A surface that mixes greasy side chains with charges of both signs poses a double problem: a binder has to cover the hydrophobic groups closely without stranding a charge away from water or a partner. The surface here belongs to a DUF1841 family protein from Pelagicoccus enzymogenes, and the site is mostly helical, with some residues contributed by loops. The binder is a nanobody of 125 residues. All structures and binding outcomes that follow come from computation, and none has been measured.

Target sequence: MEENPRAKAAILEAVREQISSPESPYVGEHYKRLLDSGHDEQEVLELLGSVLAAEMWEISVQGRAFNEAQYIDRLAQLPDTSWMDEA

Starting nanobody: QVQLQESGGGLVQAGGSLRLSCAASGHTFSIEMVGWFRQAPGKEREFVGAITLIPRVKSYADSVKDRFTISRDNAKNTVYLEMNNLKPEDTAVYYCAASGRVGLDSDDPRLYAYWGQGTQVTVSS

The predicted pose of the binder on its target:
Amino acid sequence: MEENPRAKAAILEAVREQISSPESPYVGEHYKRLLDSGHDEQEVLELLGSVLAAEMWEISVQGRAFNEAQYIDRLAQLPDTSWMDEA
Amino acid sequence: QVQLQESGGGLVQAGGSLRLSCAASGHTFSIEMVGWFRQAPGKEREFVGAITLIPRVKSYADSVKDRFTISRDNAKNTVYLEMNNLKPEDTAVYYCAASGRVGLDSDDPRLYAYWGQGTQVTVSS
Repeated sequence: MEENPRAKAAILEAVREQISSPESPYVGEHYKRLLDSGHDEQEVLELLGSVLAAEMWEISVQGRAFNEAQYIDRLAQLPDTSWMDEA
Repeated sequence: QVQLQESGGGLVQAGGSLRLSCAASGHTFSIEMVGWFRQAPGKEREFVGAITLIPRVKSYADSVKDRFTISRDNAKNTVYLEMNNLKPEDTAVYYCAASGRVGLDSDDPRLYAYWGQGTQVTVSS
């Protein structure tokens, strides 16, 4: 996944919105869980952001809709990101 | 088909604010992303910012970040560009554009199939 400073900033800001949004309470729950496990806030935001970035990439290249169930499952696996290596 | 209509442009003093609207009609449920572009006289069209709908991701050109905000109303048929702390260099015709798909390069105008006719924003010193 290519790092673009504008794209990275957009993803991280979207994560901040998700954390506080009643439409995505599971994001706020994992934000708290990861903080409580000892990660600093920037690490947590980047971990959450990696899941959103992967979802946006898949939506774009596969032409599919947002898959909320998969999104929730991947968030629950954090800080493990080994699912990113699957082909 | 989708039709887009911008409104809210006008003349404003430097430091002022304007809110542009992009109203969509037609097969609007097919819209997945809306972008704002602008073109000043004698310049090429420039990306301003974009919003995807689900999930919601907003991106902005560096020149407008922290001054401009894109939002969408609950009906999903109207996207706004709120422009604050306007500068003379923001003077341009502003266009909204829509895509039926999410693209990784939201600043690429080729991603957008539908375009409005534009609204003039003039910022005086």

Residues are numbered sequentially along each chain, not by an antibody scheme. At the start, the binder's CDR2 loop lies against the target's Ala10, Ala14, Leu52, Met56 and Phe66, and pairs Arg56 and Lys58 with the target's Glu17. CDR3 meets the target's Trp57, Ile59 and Ser60. The target's Arg6 is held by the binder's Phe47, Ser59, Tyr60 and Asp107. Each round modifies the running best, initially this starting design, and is compared with it.

Round 1 makes L104Y in CDR3, and predicted binding goes down sharply. The binder's Leu104 rests against the target's Trp57 and Ser60, whereas the tyrosine variant cannot be placed on the target with confidence. A long, rigid ring with a polar tip may fit poorly where a branched aliphatic group sits, though without a reliable pose this is only an inference. Leucine stays.

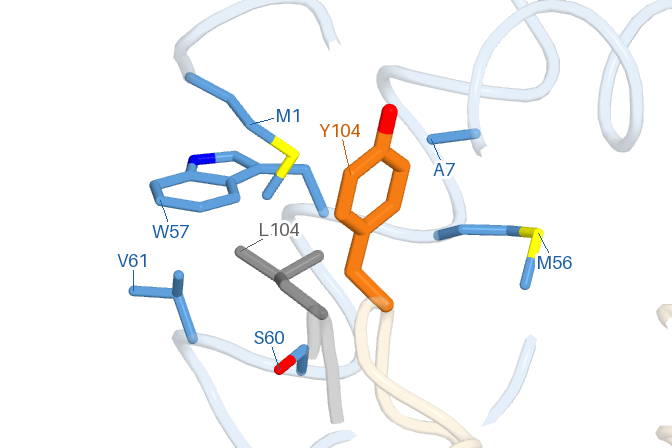
L104Y, with the old side chain in gray, the new one in orange and the target's Met56, Trp57, Ser60 and neighbouring residues in blue. Dashes in these pictures mark polar contacts in a single prediction; the text counts only contacts that most of the models share.

Once R56N is made in CDR2 in round 2, the modelled interaction with the target is badly undermined. The binder's Arg56 forms a salt bridge with the target's Glu17. Asparagine, shorter and neutral, only grazes the target's Ala14, and the binder's Pro55 next door loses its contact with the target's Leu52. The arginine probably supplies both the charge and the reach needed here, and it is kept.

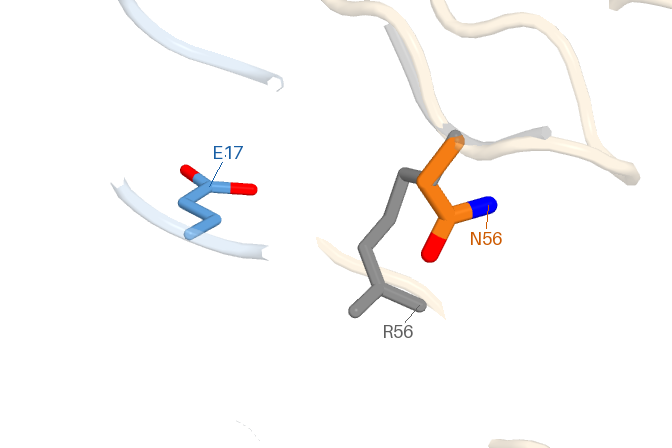
R56N beside the target's Glu17.

Status of T52L, in CDR2, in round 3: predicted affinity greatly diminished versus the running best. The binder's Thr52 sits against the target's Met56, and with leucine no dependable pose emerges. A hydrophobic side chain might seem a natural partner for methionine, but leucine also moves the branch point one carbon out from the backbone, which may put bulk in an awkward place. The substitution is dropped.

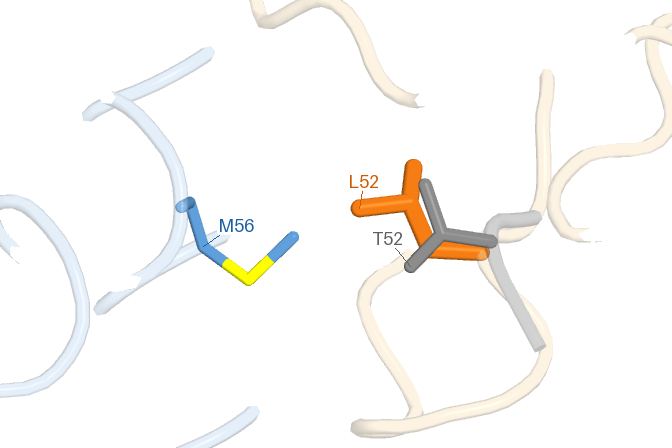
T52L beside the target's Met56.

Round 4 brings G103S in CDR3, and computed binding goes up. Serine, like the glycine before it, only brushes the target's Ser60. The changes are in its neighbours: the binder's Val102 and Leu104 both now lie against the target's Met56, and Leu104 leaves the target's Trp57 and Ser60. Serine allows fewer backbone conformations than glycine, so it plausibly settles the loop with these hydrophobic groups facing the methionine. G103S is carried forward in the new running best.

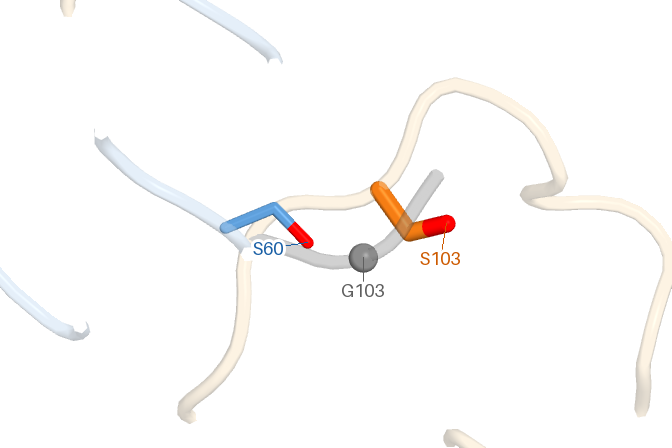
G103S near the target's Ser60.

With I54S+V102Q in round 5, one substitution in CDR2 and one in CDR3, the predicted interaction is weakened. The binder's Ile54 leans on the target's Phe66, while serine makes only glancing contact with that ring and the target's Ile59. Gln102 still meets the target's Ile59, but lacks valine's contact with the target's Met56 and its backbone hydrogen bond to the target's Ser60. Both substitutions put polar groups against greasy ones, and either could account for the decline. Neither is kept.

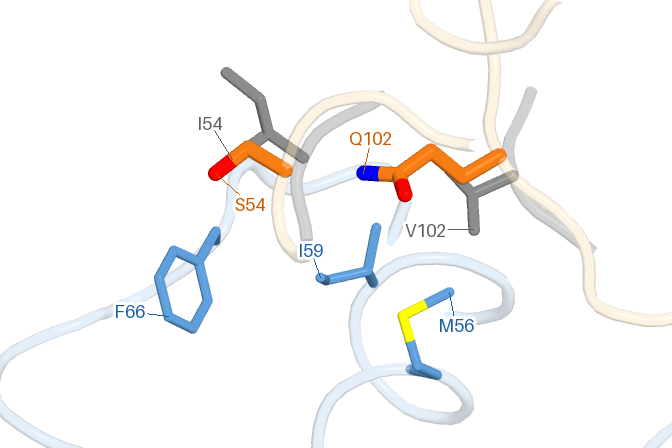
I54S+V102Q with the target's Met56, Ile59 and Phe66.

Round 6 tests I54N alone, and expected affinity falls far below that of the running best. Isoleucine's contact with the target's Phe66 gives way to a complex too uncertain to interpret. An amide is costly to take out of water and gains little against a phenyl ring, which suggests that this binder position needs a nonpolar side chain. Ile54 remains.

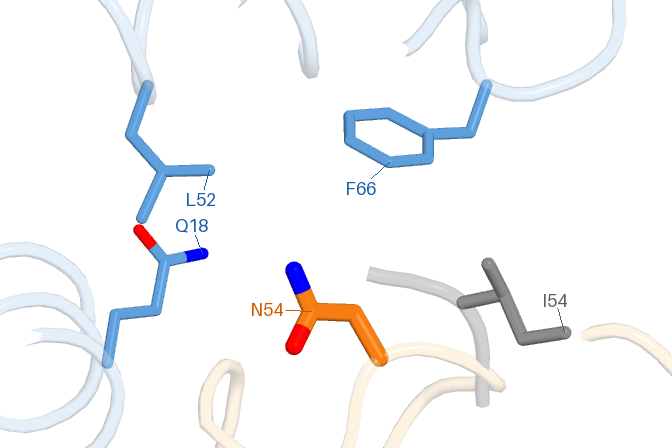
I54N, laid onto the earlier design's pose, with the target's Gln18, Leu52 and Phe66.

What happens to predicted binding with R56Q+V57I, adjacent CDR2 substitutions in round 7, is that it drops steeply. Gln56 merely skims the target's Ala14 and Glu17, so the salt bridge is gone. Ile57 keeps valine's contacts with the target's Ala10, Ala14 and Met56 and adds the target's Leu52. Meanwhile, the binder's Thr52 parts from the target's Met56, and the binder's Pro55 from the target's Ile59, which it touches in the running best. Losing the charge is a likely cause, given round 2, but the larger isoleucine may also displace the loop. The pair is discarded.

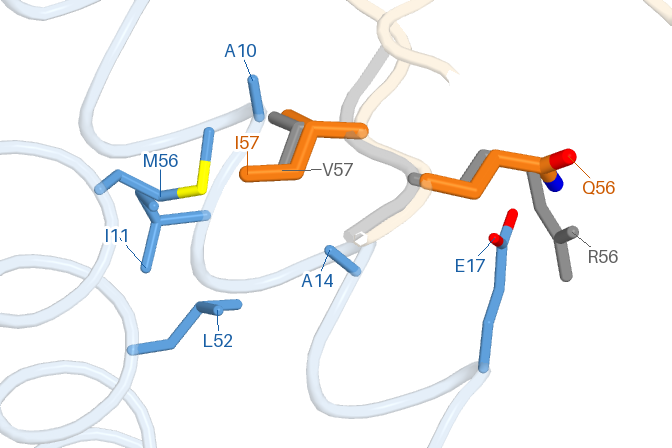
R56Q+V57I with the target's Ala10, Ile11, Ala14, Glu17, Leu52 and Met56.

Once V57A+S59Y is made in CDR2 in round 8, the computed interaction is severely undermined. In the running best, the binder's Val57 covers the target's Ala10, Ala14 and Met56, and the binder's Ser59 lies against the target's Arg6. The variant has no trustworthy pose. Alanine could leave a hollow and tyrosine could crowd the arginine, but the two effects cannot be separated. Both original residues stay.

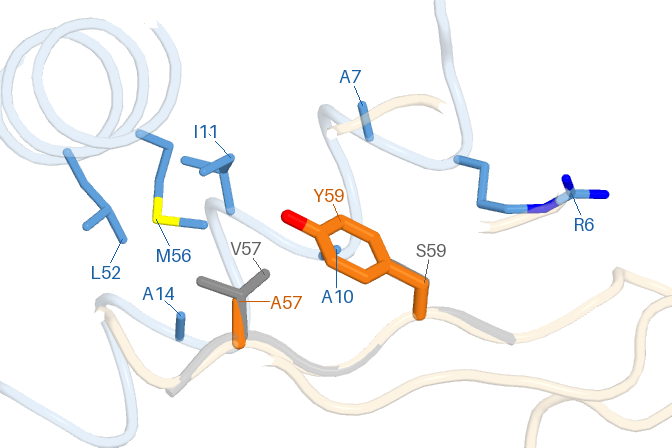
V57A+S59Y, laid onto the earlier design's pose, with target residues including Arg6, Ala10, Ala14 and Met56.

Status of I54N+V57I in round 9: modelled affinity far lower than in the running best. It is unclear where this variant sits, so neither the binder's contact with the target's Phe66 nor those with the target's Ala10, Ala14 and Met56 can be followed. I54N fares similarly by itself, so the round says little about isoleucine at binder position 57 except that it provides no rescue. The running best is unchanged.

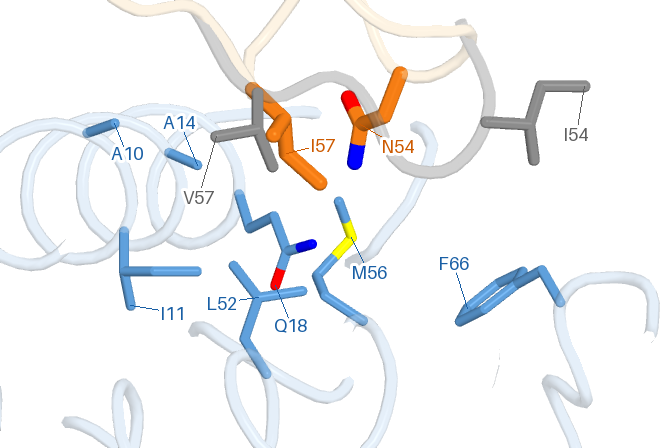
I54N+V57I, laid onto the earlier design's pose, with target residues including Ala10, Ala14, Met56 and Phe66.

Round 10 combines T52P in CDR2 with S103W in CDR3, and predicted binding goes down by a wide margin. Beforehand, the binder's Thr52 contacts the target's Met56 and the binder's Ser103 lightly touches the target's Ser60; afterwards, no convincing complex is found. Proline removes a backbone NH and constrains the chain, while tryptophan puts a very large ring in place of a small side chain. Either might distort its loop, and neither is retained.

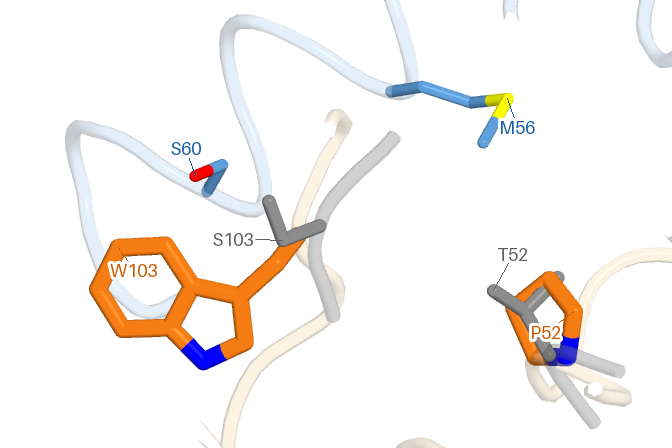
T52P+S103W with the target's Met56 and Ser60.

With T52F+P55R in CDR2 in round 11, the interaction is expected to be much weaker. The binder's Pro55 nestles among the target's Leu52, Met56, Ile59 and Phe66, and the binder's Thr52 shares that methionine. The variant's placement is unreliable. Arginine would bring a charge into a hydrophobic cluster and phenylalanine would add bulk beside it, though the blame cannot be divided between them. The pair is set aside.

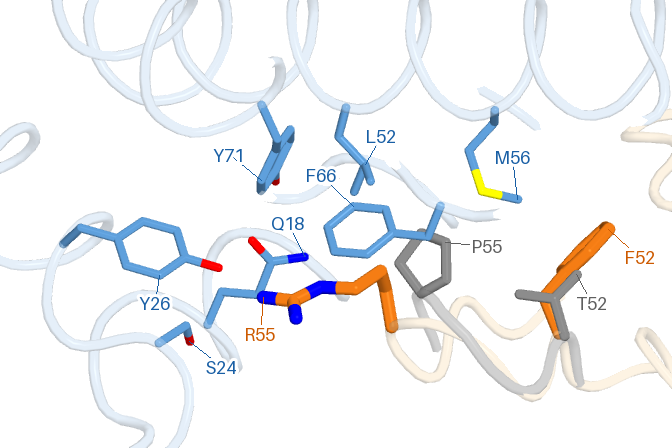
T52F+P55R with target residues including Gln18, Leu52, Met56 and Phe66.

Status of T52I in round 12: predicted affinity improved over the running best. Isoleucine lies against the target's Met56 just as threonine does. Elsewhere, the binder's Pro55 loses the target's Ile59 and the binder's Val102 loses the target's Met56, so the contacts alone do not explain the gain. Isoleucine does share threonine's branch at the beta carbon, which leucine lacks, while replacing the hydroxyl with hydrocarbon. It may therefore preserve the local shape and suit the methionine better. T52I joins G103S in the running best.

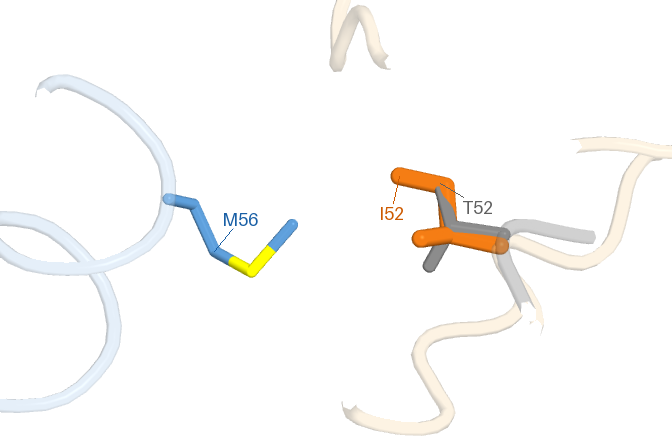
T52I against the target's Met56.

Round 13 introduces V57Y, and computed binding goes down heavily. The binder's Val57 fits against the target's Ala10, Ala14 and Met56, but the tyrosine variant finds no well-defined position. Alanines on a helix leave a shallow surface close to the backbone, which probably accommodates a compact side chain more easily than a phenol ring. Valine is kept.

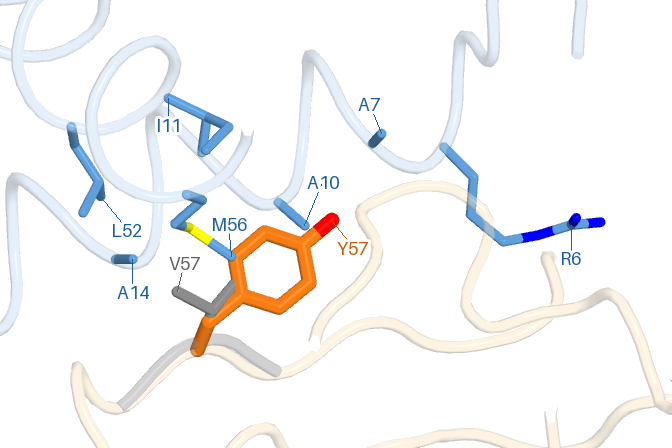
V57Y with the target's Ala10, Ala14, Met56 and surrounding residues.

Once I52F is made in round 14, the modelled interaction is greatly undermined. The binder's Ile52 contacts the target's Met56, and phenylalanine leaves the pose in doubt. Aromatic rings often pair well with methionine, so the likelier difficulty is shape: like leucine, phenylalanine has no beta branch and carries its bulk farther out. Isoleucine stays.

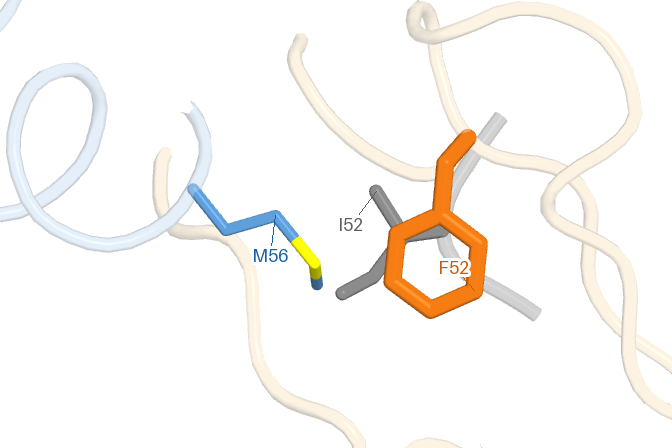
I52F beside the target's Met56.

Status of P55E in round 15: expected affinity much diminished versus the running best. The binder's proline touches the target's Leu52, Met56 and Phe66, while the glutamate variant yields no credible pose. A carboxylate would be poorly solvated among these residues, and the target's Glu55 nearby could repel it. The loop may also miss proline's rigidity. Pro55 remains.

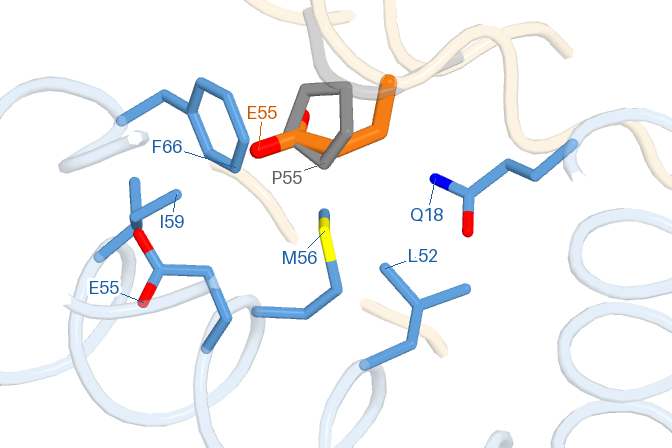
P55E with target residues including Leu52, Glu55, Met56 and Phe66.

What happens to predicted binding with F29S+V102T in round 16 is that it goes up. Binder position 29, in CDR1, has no persistent contact with the target as either phenylalanine or serine. In CDR3, threonine is nearly the same shape as valine and keeps both the contact with the target's Ile59 and the backbone hydrogen bond to the target's Ser60. These unchanged contacts do not explain the improvement, and neither substitution can be credited alone. Both are carried forward.

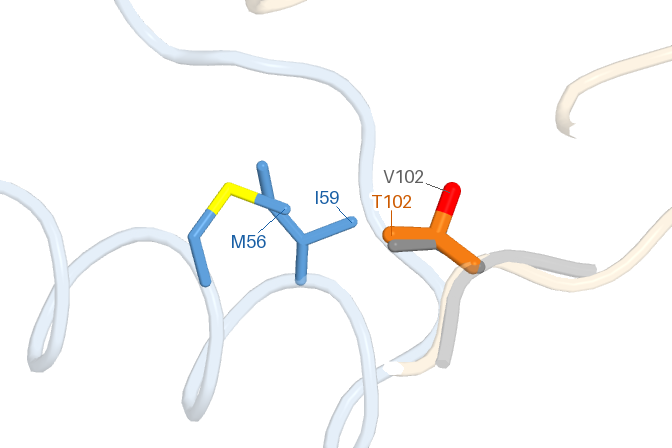
V102T with the target's Met56 and Ile59.

When I52F is made again in round 17, now alongside F29S+V102T, the computed interaction is much weaker. This time the variant can be placed, and Phe52 touches the target's Met56 as isoleucine does, but the binder's Ser59 loses its contact with the target's Arg6. The ring may be accommodated only by shifting the loop, so keeping a contact need not mean keeping a good fit. The substitution is not adopted.

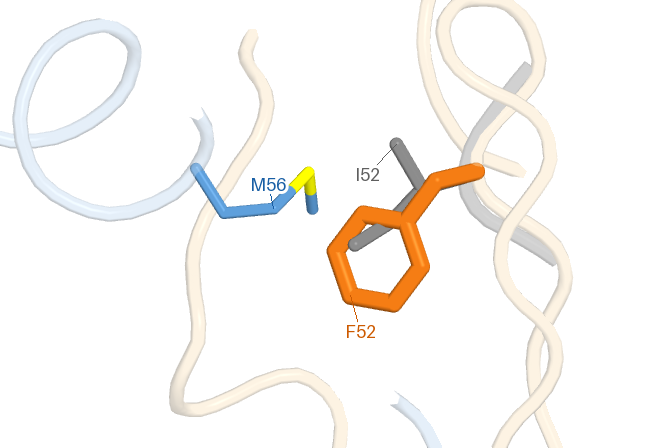
I52F next to the target's Met56.

The overall best is the design from round 16, carrying F29S+T52I+V102T+G103S. It is predicted to bind far better than the starting nanobody, and its interface is modelled with confidence.

Final nanobody: QVQLQESGGGLVQAGGSLRLSCAASGHTSSIEMVGWFRQAPGKEREFVGAIILIPRVKSYADSVKDRFTISRDNAKNTVYLEMNNLKPEDTAVYYCAASGRTSLDSDDPRLYAYWGQGTQVTVSS

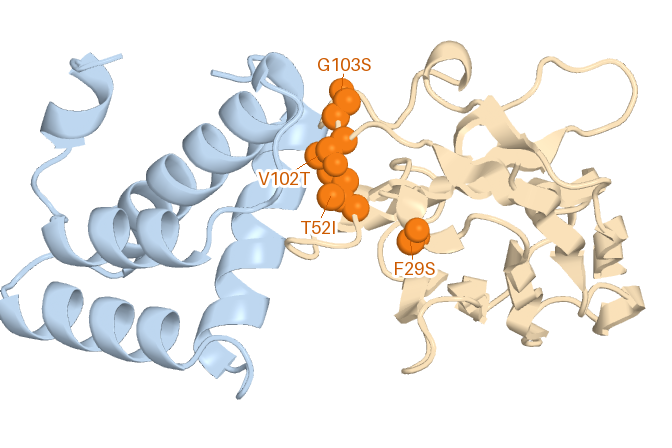
The whole final complex, with the target in pale blue, the binder in pale orange and the side chains that differ from the start as orange spheres.

The predictions favor a close-fitting hydrophobic centre around the target's Met56, formed in the final design by the binder's Ile52, Pro55, Val57 and Leu104. Position 52 does best with a beta-branched side chain, isoleucine ahead of threonine. Ile54 and Pro55 cover the target's Phe66, compact Val57 suits the target's Ala10 and Ala14, and Leu104 also reaches the target's Ala7 and Ile11. In CDR3, serine is preferred to glycine at 103, and valine or threonine at 102 meets the target's Ile59 while its backbone bonds to the target's Ser60.

Around that centre, the predictions favor a long, positive side chain at binder position 56, where arginine ends up bridging the target's Glu17 and Glu23. The target's Arg6 remains held by Phe47, Ser59, the Tyr60 backbone and a salt bridge from Asp107, all on the binder. The binder's Asp105 sits near the like charge of the target's Glu2, a possible liability that is untested. The binder changes to avoid, on these predictions, are leucine or phenylalanine at 52, polar or charged groups at 54 and 55, neutral amides at 56, and tyrosine at 57 or 104.